# Substitutions in a minibinder against ribonuclease VapC

The target is the ribonuclease VapC from Acidimicrobiales, possibly just one domain of it.

Target sequence: MTAVLAETSAWSRYFRSDIDDSDAVVAELDGHLAERNVVTTGIVYLELLRGFTRERTREAIRSHFDNVPFVEPTREDYADAANLCITCRRAGVQLGSVDGLIAQICISNNLTLLTDDADFTHAGHHIPLDLWSPG

Starting binder, 63 residues: MSFYSDEKYLKFYLFIKGLKEFRKKMEAETGVDYNLFELLSNMTDEDWDEFEKFLKEFRKENQ

Structure prediction before any mutation:
């Protein structure tokens, strides 16, 4: 089973949904969590932590996310991410530096990106990014 | 399949499930219907202490 990287928009939607929410992103992420094939990366971790102003909350997130597999980019991943951004720009699609790095981490590690962000969907038409997003 | 990876991941998974159950408990006690983001954003140190006690018991029941 292919591991997924849930990026910030997916986590944001997950945390903001109601308890009985039938949201497709929430259901997909819950399924991957139950099957233990969710990974994280430093940029997603950073973006998640910065969303909470209370130190106690950040401490709890840190202590529990230490238990999730952590995929780190190489120096070459940074260079390749720049190329992804250029490829998208030439096609008329904006892909920011942070999103480019997340996309590259997924590509180089054979991860499926789980996202609610249309920017990734648009970029996915021009780069070899495997993604799952709601219709 | 790694023992280390599975055991550590179970702790993370139970944290997430524990938050969902604690949210239900807090709603029953206070009448405030927070989503998980609002819960995490508004929990006081006392709420966190209570959650940690709750989570300890929750994990024992799910071992």
């Amino acid at each position: 089973m292919t591991a997924v990287l849930a990026e910030t928009s997916a986590w944001s939607r997950y945390f903001r949904s109601d308890i009985d929410d039938s949201d497709a992103v929430v259901a997909e992420l819950d399924g991957h969590l139950a099957e233990r094939n969710v990974v994280t990366t430093g940029i997603v971790y950073l973006e998640l932590l910065r969303g909470f102003t209370r130190e106690r909350t950040r401490e709890a997130i840190r202590s529990h996310f230490d238990n999730v597999p952590f995929v780190e980019p190489t120096r070459e991943d940074y260079a390749d991410a720049a190329n992804l951004c250029i490829t998208c720009r030439r096609a008329g699609v904006q892909l920011g530096s942070v999103d480019g790095l997340i996309a590259q981490i997924c590509i180089s590690n054979n991860l499926t990106l789980l996202t609610d962000d249309a920017d990734f969907t648009h970029a996915g038409h021009h780069i070899p990014l495997d993604l799952w997003s709601p219709g | 399949m790694s023992f280390y990876s599975d055991e550590k991941y179970l702790k993370f998974y139970l944290f997430i499930k524990g938050l969902k159950e604690f949210r239900k408990k807090m709603e029953a006690e206070t009448g405030v219907d927070y989503n998980l983001f609002e819960l995490l954003s508004n929990m006081t140190d006392e709420d966190w202490d209570e959650f940690e006690k709750f989570l300890k018991e929750f994990r024992k029941e799910n071992q």

The site spans several target helices and loops, with a largely hydrophobic patch around Trp11, Leu33 and Phe65, and another around Phe15 and Phe52, near Arg16 and Arg56.

All structures and effects here are computational predictions, with no binding measured. Each variant is built on and compared with the template, the best design so far. Residues are the binder's unless assigned to the target.

## Glutamate in place of Phe12, leucine in place of Phe37

Q: Do these substitutions do anything to binding?

A: Yes, they greatly weaken predicted binding, and no reliable pose emerges. In the template, Phe12 nestles among target Trp11, Leu33, His64, Phe65 and Val68, probably poor surroundings for a charge. Phe37 lies against target Phe15, Arg16 and Phe52.

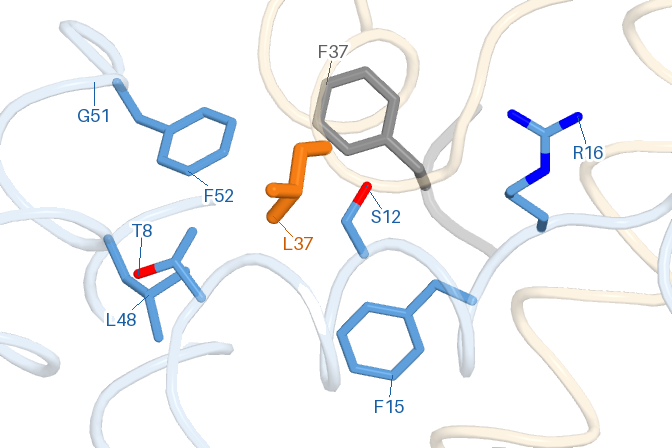
Leucine (orange) in place of Phe37 (gray), near target Phe15, Arg16 and Phe52 (blue). In every panel, a dashed line is a polar contact in that particular model; the text follows the consensus of the predictions, so the two can differ.

## Isoleucine in place of Phe15, aspartate of Lys20, tyrosine of Leu36, phenylalanine of Leu40

Q: Is this variant a better binder than the template?

A: No, it is predicted to be far poorer, with no trustworthy placement. Aspartate may repel target Asp30, Lys20's salt-bridge partner, while larger rings could crowd target Phe15, which both leucines touch.

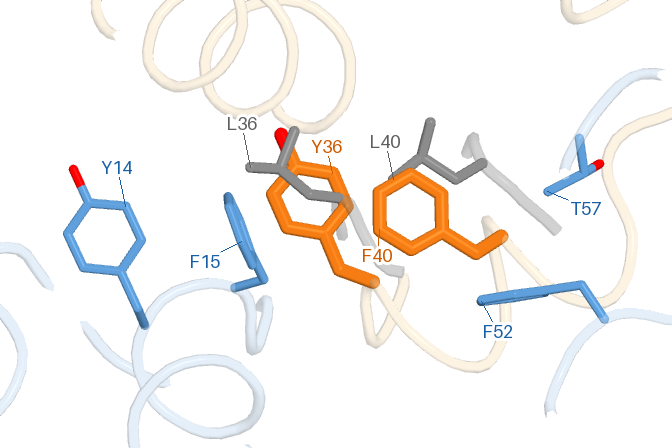
Tyrosine and phenylalanine in place of Leu36 and Leu40, near target Phe15 and Phe52.

## Methionine in place of Lys8, isoleucine of Lys11, tyrosine of Phe12, valine of Arg23

Q: Would these substitutions compromise the binder's hold?

A: Yes, the modelled hold loosens. Tyr12 keeps target Phe65 and Val68 but loses Trp11, Leu33 and His64. Its hydroxyl may suit the patch poorly, though four changes share the result.

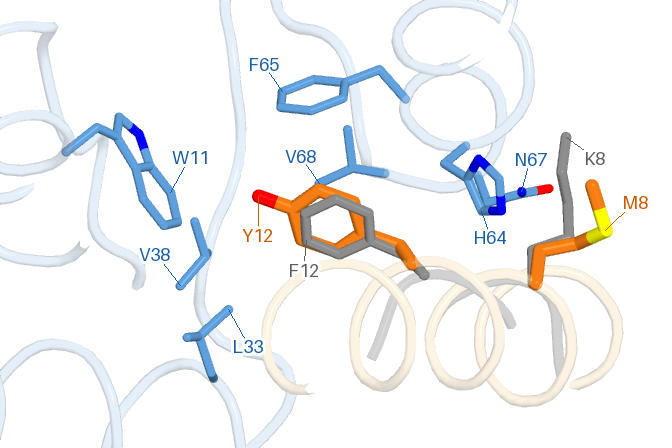
Tyrosine and methionine in place of Phe12 and Lys8, near target Phe65, Asn67 and Val68.

## Glutamate in place of Lys8, phenylalanine of Tyr13, lysine of Phe37, phenylalanine of Leu39

Q: Does this combination affect binding?

A: Yes, predicted binding falls sharply, and the pose is uncertain. One possible cause is Lys37, which replaces a ring with a positive charge near target Arg16.

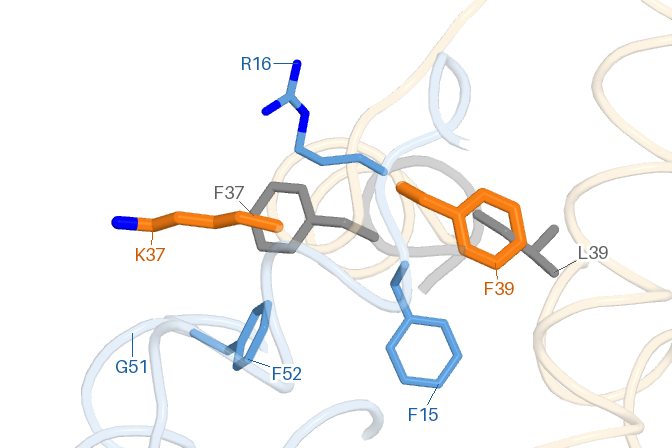
Lysine and phenylalanine in place of Phe37 and Leu39, with target Phe15, Arg16 and Phe52.

## Arginine in place of Lys8, methionine of Arg23

Q: Does this variant outperform the template?

A: No, it is a poorer binder in the model. Arg8 gains hydrogen bonds to target Asn67 and the Asp66 backbone, but position 23 leaves target Asp18 and Ile19, and Phe12 loses target Leu33 and His64. New hydrogen bonds apparently need not repay lost packing.

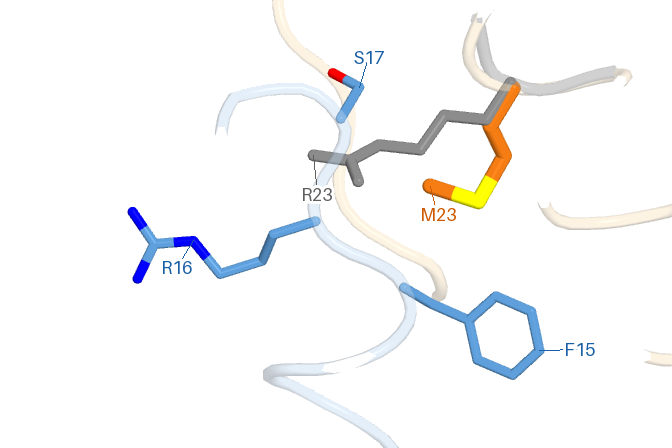
Methionine in place of Arg23, near target Phe15, Arg16 and Ser17.

## Tyrosine in place of Asn42, asparagine of Arg59

Q: Would this pair loosen the hold?

A: Unlikely; the predicted hold stays about the same. Either residue at 42 only grazes target Arg54. Arg59's hydrogen bond to target His64 disappears, so it seems dispensable.

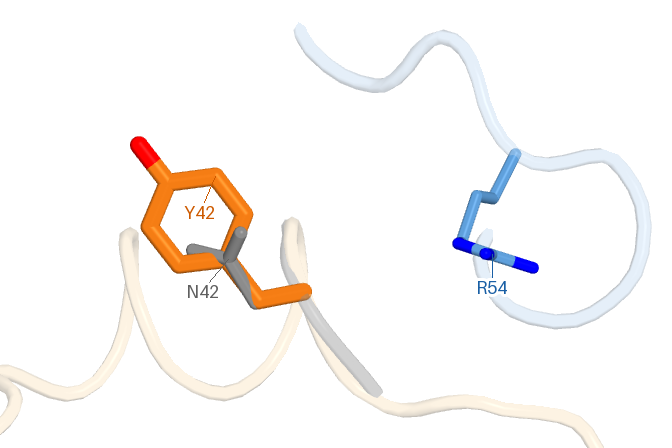
Tyrosine in place of Asn42, beside target Arg54.

## Leucine in place of Met1, aspartate of Glu52

Q: Do these substitutions change binding at all?

A: Yes, they strengthen predicted binding, and this variant becomes the template. Leu1 brushes target Ala3, Val39 and their neighbours, while the shorter Asp52 keeps the salt bridge to target Arg56. These modest changes do not clearly explain the gain.

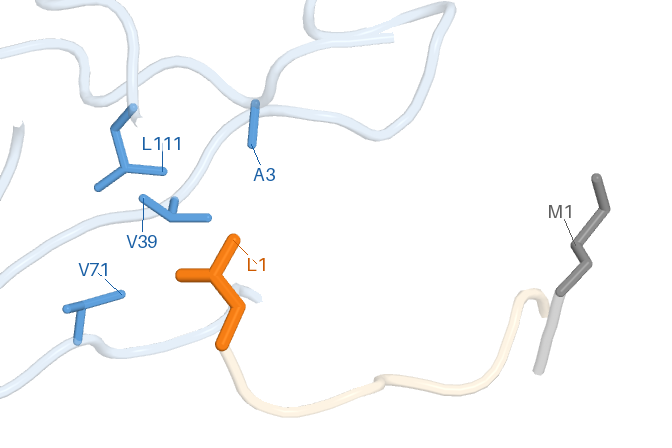
Leucine in place of Met1, near target Ala3, Val39, Val71 and Leu111.

## Phenylalanine in place of Tyr9, tyrosine of Phe15

Q: Is this version the better binder?

A: No, it is predicted to be much poorer. Without its hydroxyl, position 9 loses a hydrogen bond to the target's Val38 backbone, along with contact with target Pro69. Tyr15 still touches target His64, but Lys20 loses its bonds to target Tyr14 and Asp30. Either substitution could be responsible.

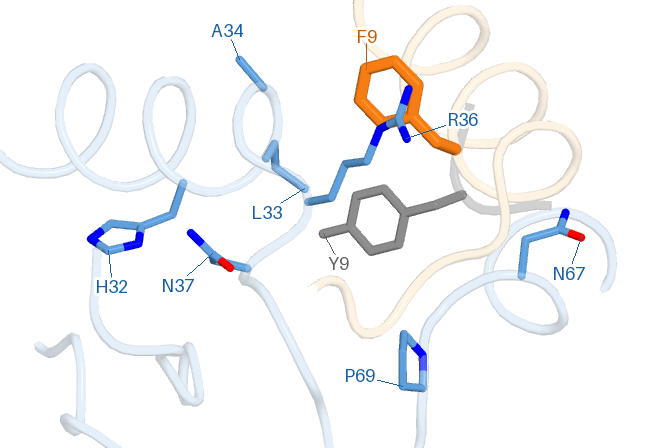
Phenylalanine in place of Tyr9, near target Arg36 and Pro69.

## Methionine in place of Leu1, phenylalanine of Tyr13, asparagine of Arg23, serine of Leu40

Q: Would the hold suffer?

A: Yes, severely in the model, and the binder shifts. Phe13 keeps target Leu33 and Ala34. Ser40, small and polar, loses target Phe15 and the backbone hydrogen bond to target Thr57, perhaps underfilling leucine's space.

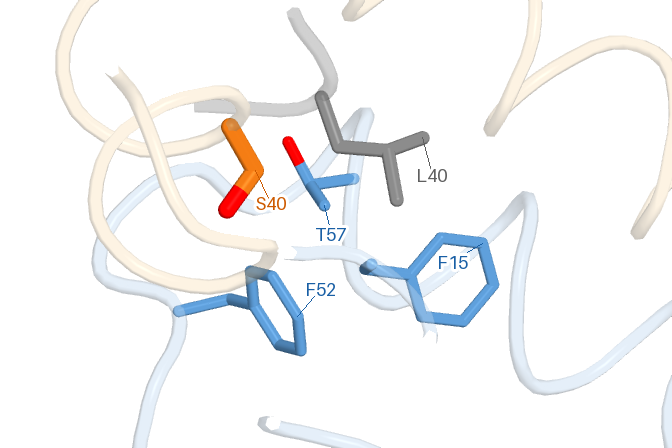
Serine in place of Leu40, near target Phe15, Phe52 and Thr57.

## Methionine in place of Leu1, tryptophan of Tyr34

Q: Does this pair do anything to binding?

A: Not really; it is predicted to be neutral. Met1 skims the target much as leucine does, and position 34 forms no lasting contact. Leu1 therefore seems inessential.

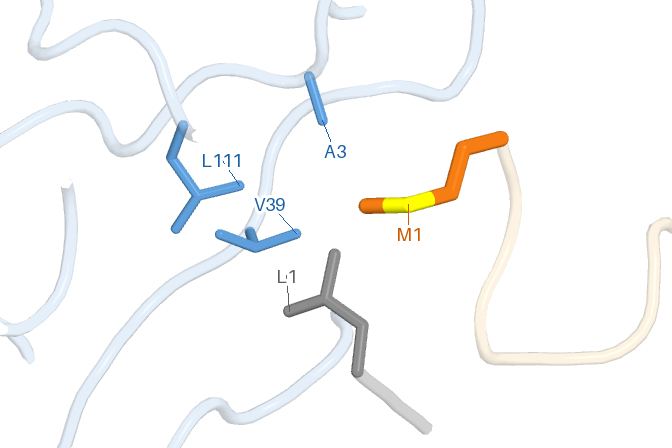
Methionine in place of Leu1, near target Ala3, Val39 and Leu111.

## Tyrosine in place of Leu40, histidine of Met43

Q: Does this variant improve on the template?

A: No, it is computed to bind far more weakly. Tyr40 trades target Phe15, Phe52 and Thr57 for Gly51, and distant hydrogen bonds from Tyr9 and Lys20 break, although His43 gains one to target Arg54. The ring may be too bulky for leucine's space.

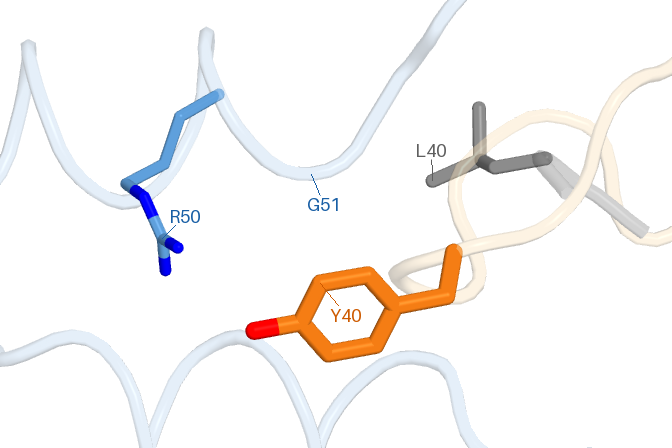
Tyrosine in place of Leu40, near target Arg50 and Gly51.

## Arginine in place of Lys8, leucine of Phe15, glutamine of Asn35, isoleucine of Phe37

Q: Would these substitutions compromise the hold?

A: Yes, the predicted hold weakens drastically, leaving no dependable pose. Two interface rings go, along with Asn35, which hydrogen-bonds to the target's Arg16 backbone. Branched side chains may substitute poorly for flat rings.

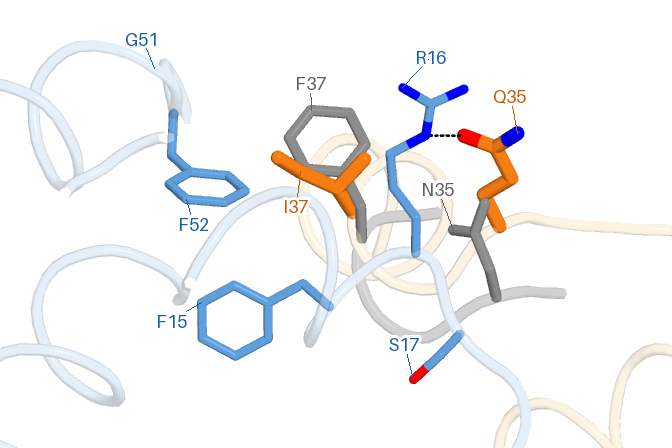
Isoleucine and glutamine in place of Phe37 and Asn35, near target Phe15, Arg16 and Phe52.

## Tyrosine in place of Phe12, isoleucine of Phe15, arginine of Asn35, valine of Asp49

Q: Does this set alter binding?

A: Yes, it greatly weakens modelled binding, and the binder's placement is unresolved. Two phenylalanines touching target His64 change, Arg35 may repel target Arg16, and valine cannot reproduce Asp49's salt bridge to target Arg56.

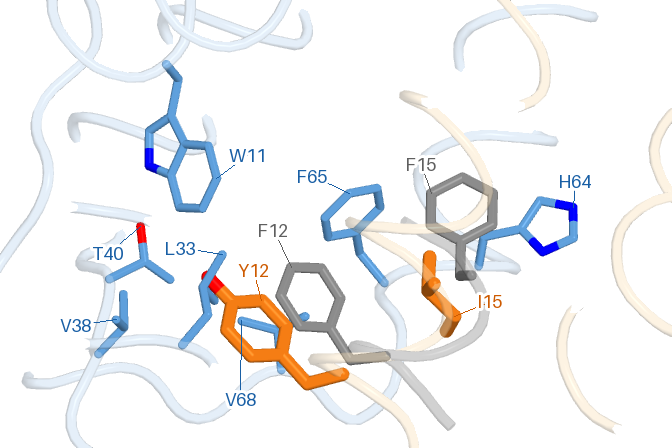
Tyrosine and isoleucine in place of Phe12 and Phe15, near target Trp11, His64 and Phe65.

## Lysine in place of Asp33, histidine of Phe37

Q: Is this a better binder than the template?

A: Yes, it is predicted to be better and becomes the template. His37 keeps phenylalanine's contacts and adds a hydrogen bond to target Arg16. A flat ring may be what the leucine, lysine and isoleucine variants lack here. Lys33 makes no stable contact, but removing a negative charge near target Asp18 might also help.

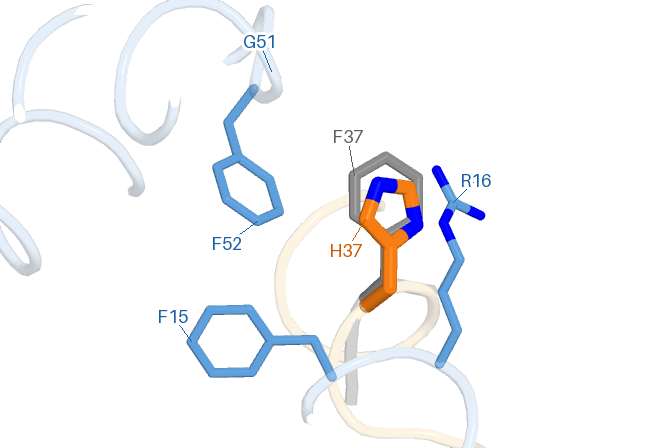
Histidine in place of Phe37, near target Phe15, Arg16 and Phe52.

## Asparagine in place of Lys8, isoleucine of Leu36

Q: Would this pair weaken the hold?

A: Unlikely; the modelled hold is essentially unchanged. Asn8 still touches target Asn67. Ile36 keeps leucine's contacts with target Phe15 and Asp18, including backbone hydrogen bonds, which need no particular side chain.

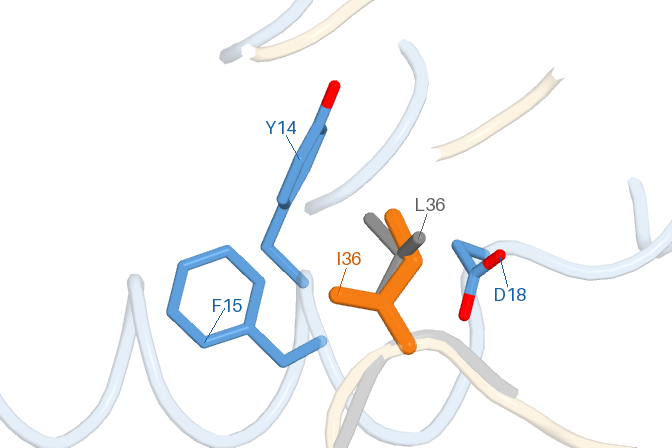
Isoleucine in place of Leu36, near target Tyr14, Phe15 and Asp18.

## Arginine in place of Tyr9, methionine of Tyr34, lysine of Glu50, valine of Arg59

Q: Do these substitutions affect binding?

A: Yes, they strengthen predicted binding, and all four are kept. Arg9 hydrogen-bonds to the target's backbone at Arg36 instead of Val38. Like tyrosine, and unlike phenylalanine, its side chain can donate that bond, which may matter. The other three make no persistent contact, but Arg9's contribution is not isolated.

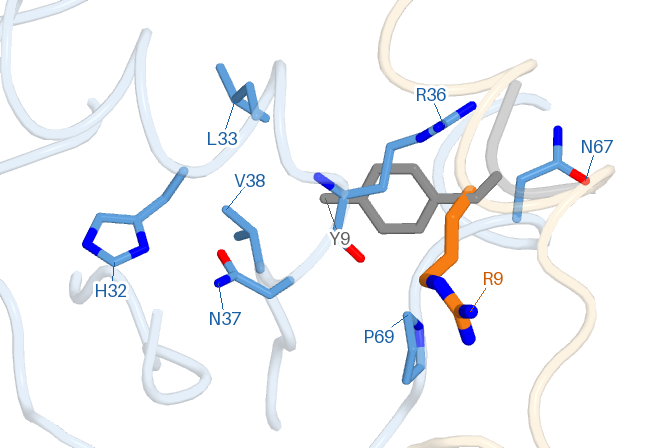
Arginine in place of Tyr9, near target Arg36, Val38 and Pro69.

## What the target wants

The best design carries Leu1, Arg9, Lys33, Met34, His37, Lys50, Asp52 and Val59. It is predicted to bind far better than the start, with a confidently modelled interface.

Final binder: LSFYSDEKRLKFYLFIKGLKEFRKKMEAETGVKMNLHELLSNMTDEDWDKFDKFLKEFVKENQ

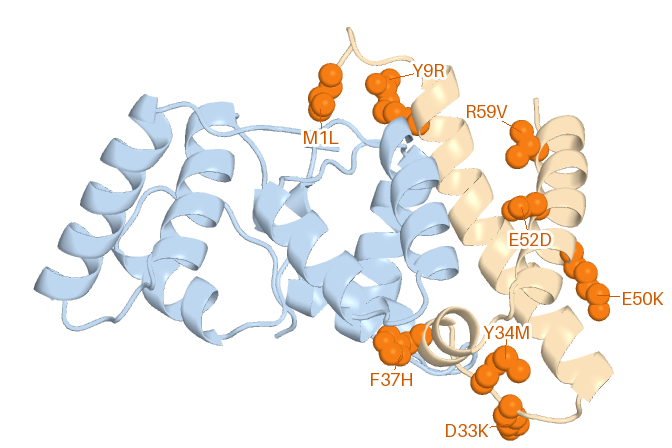
The whole complex, target pale blue and binder pale orange, with changed side chains as orange spheres.

Because substitutions come in groups, preferences at single positions are inferences. In the first helix, the predictions favor a hydrogen-bond donor at 9, Phe12 in the hydrophobic patch, Phe15 against target His64, Lys20 bridging target Tyr14 and Asp30, and Arg23 by target Ile19. Around target Phe15, Arg16 and Phe52, they favor Asn35, leucine or isoleucine at 36, a flat ring such as histidine at 37, and leucine at 40. Target Arg56 meets Trp48 and aspartates at 45, 49 and 52, though Asp45 and Trp48 are never varied.

Positions 1, 8, 34, 42 and 59 appear tolerant. The predictions disfavor polar groups at 12, replacing Phe15, non-aromatic side chains at 37, and either rings or serine at 40.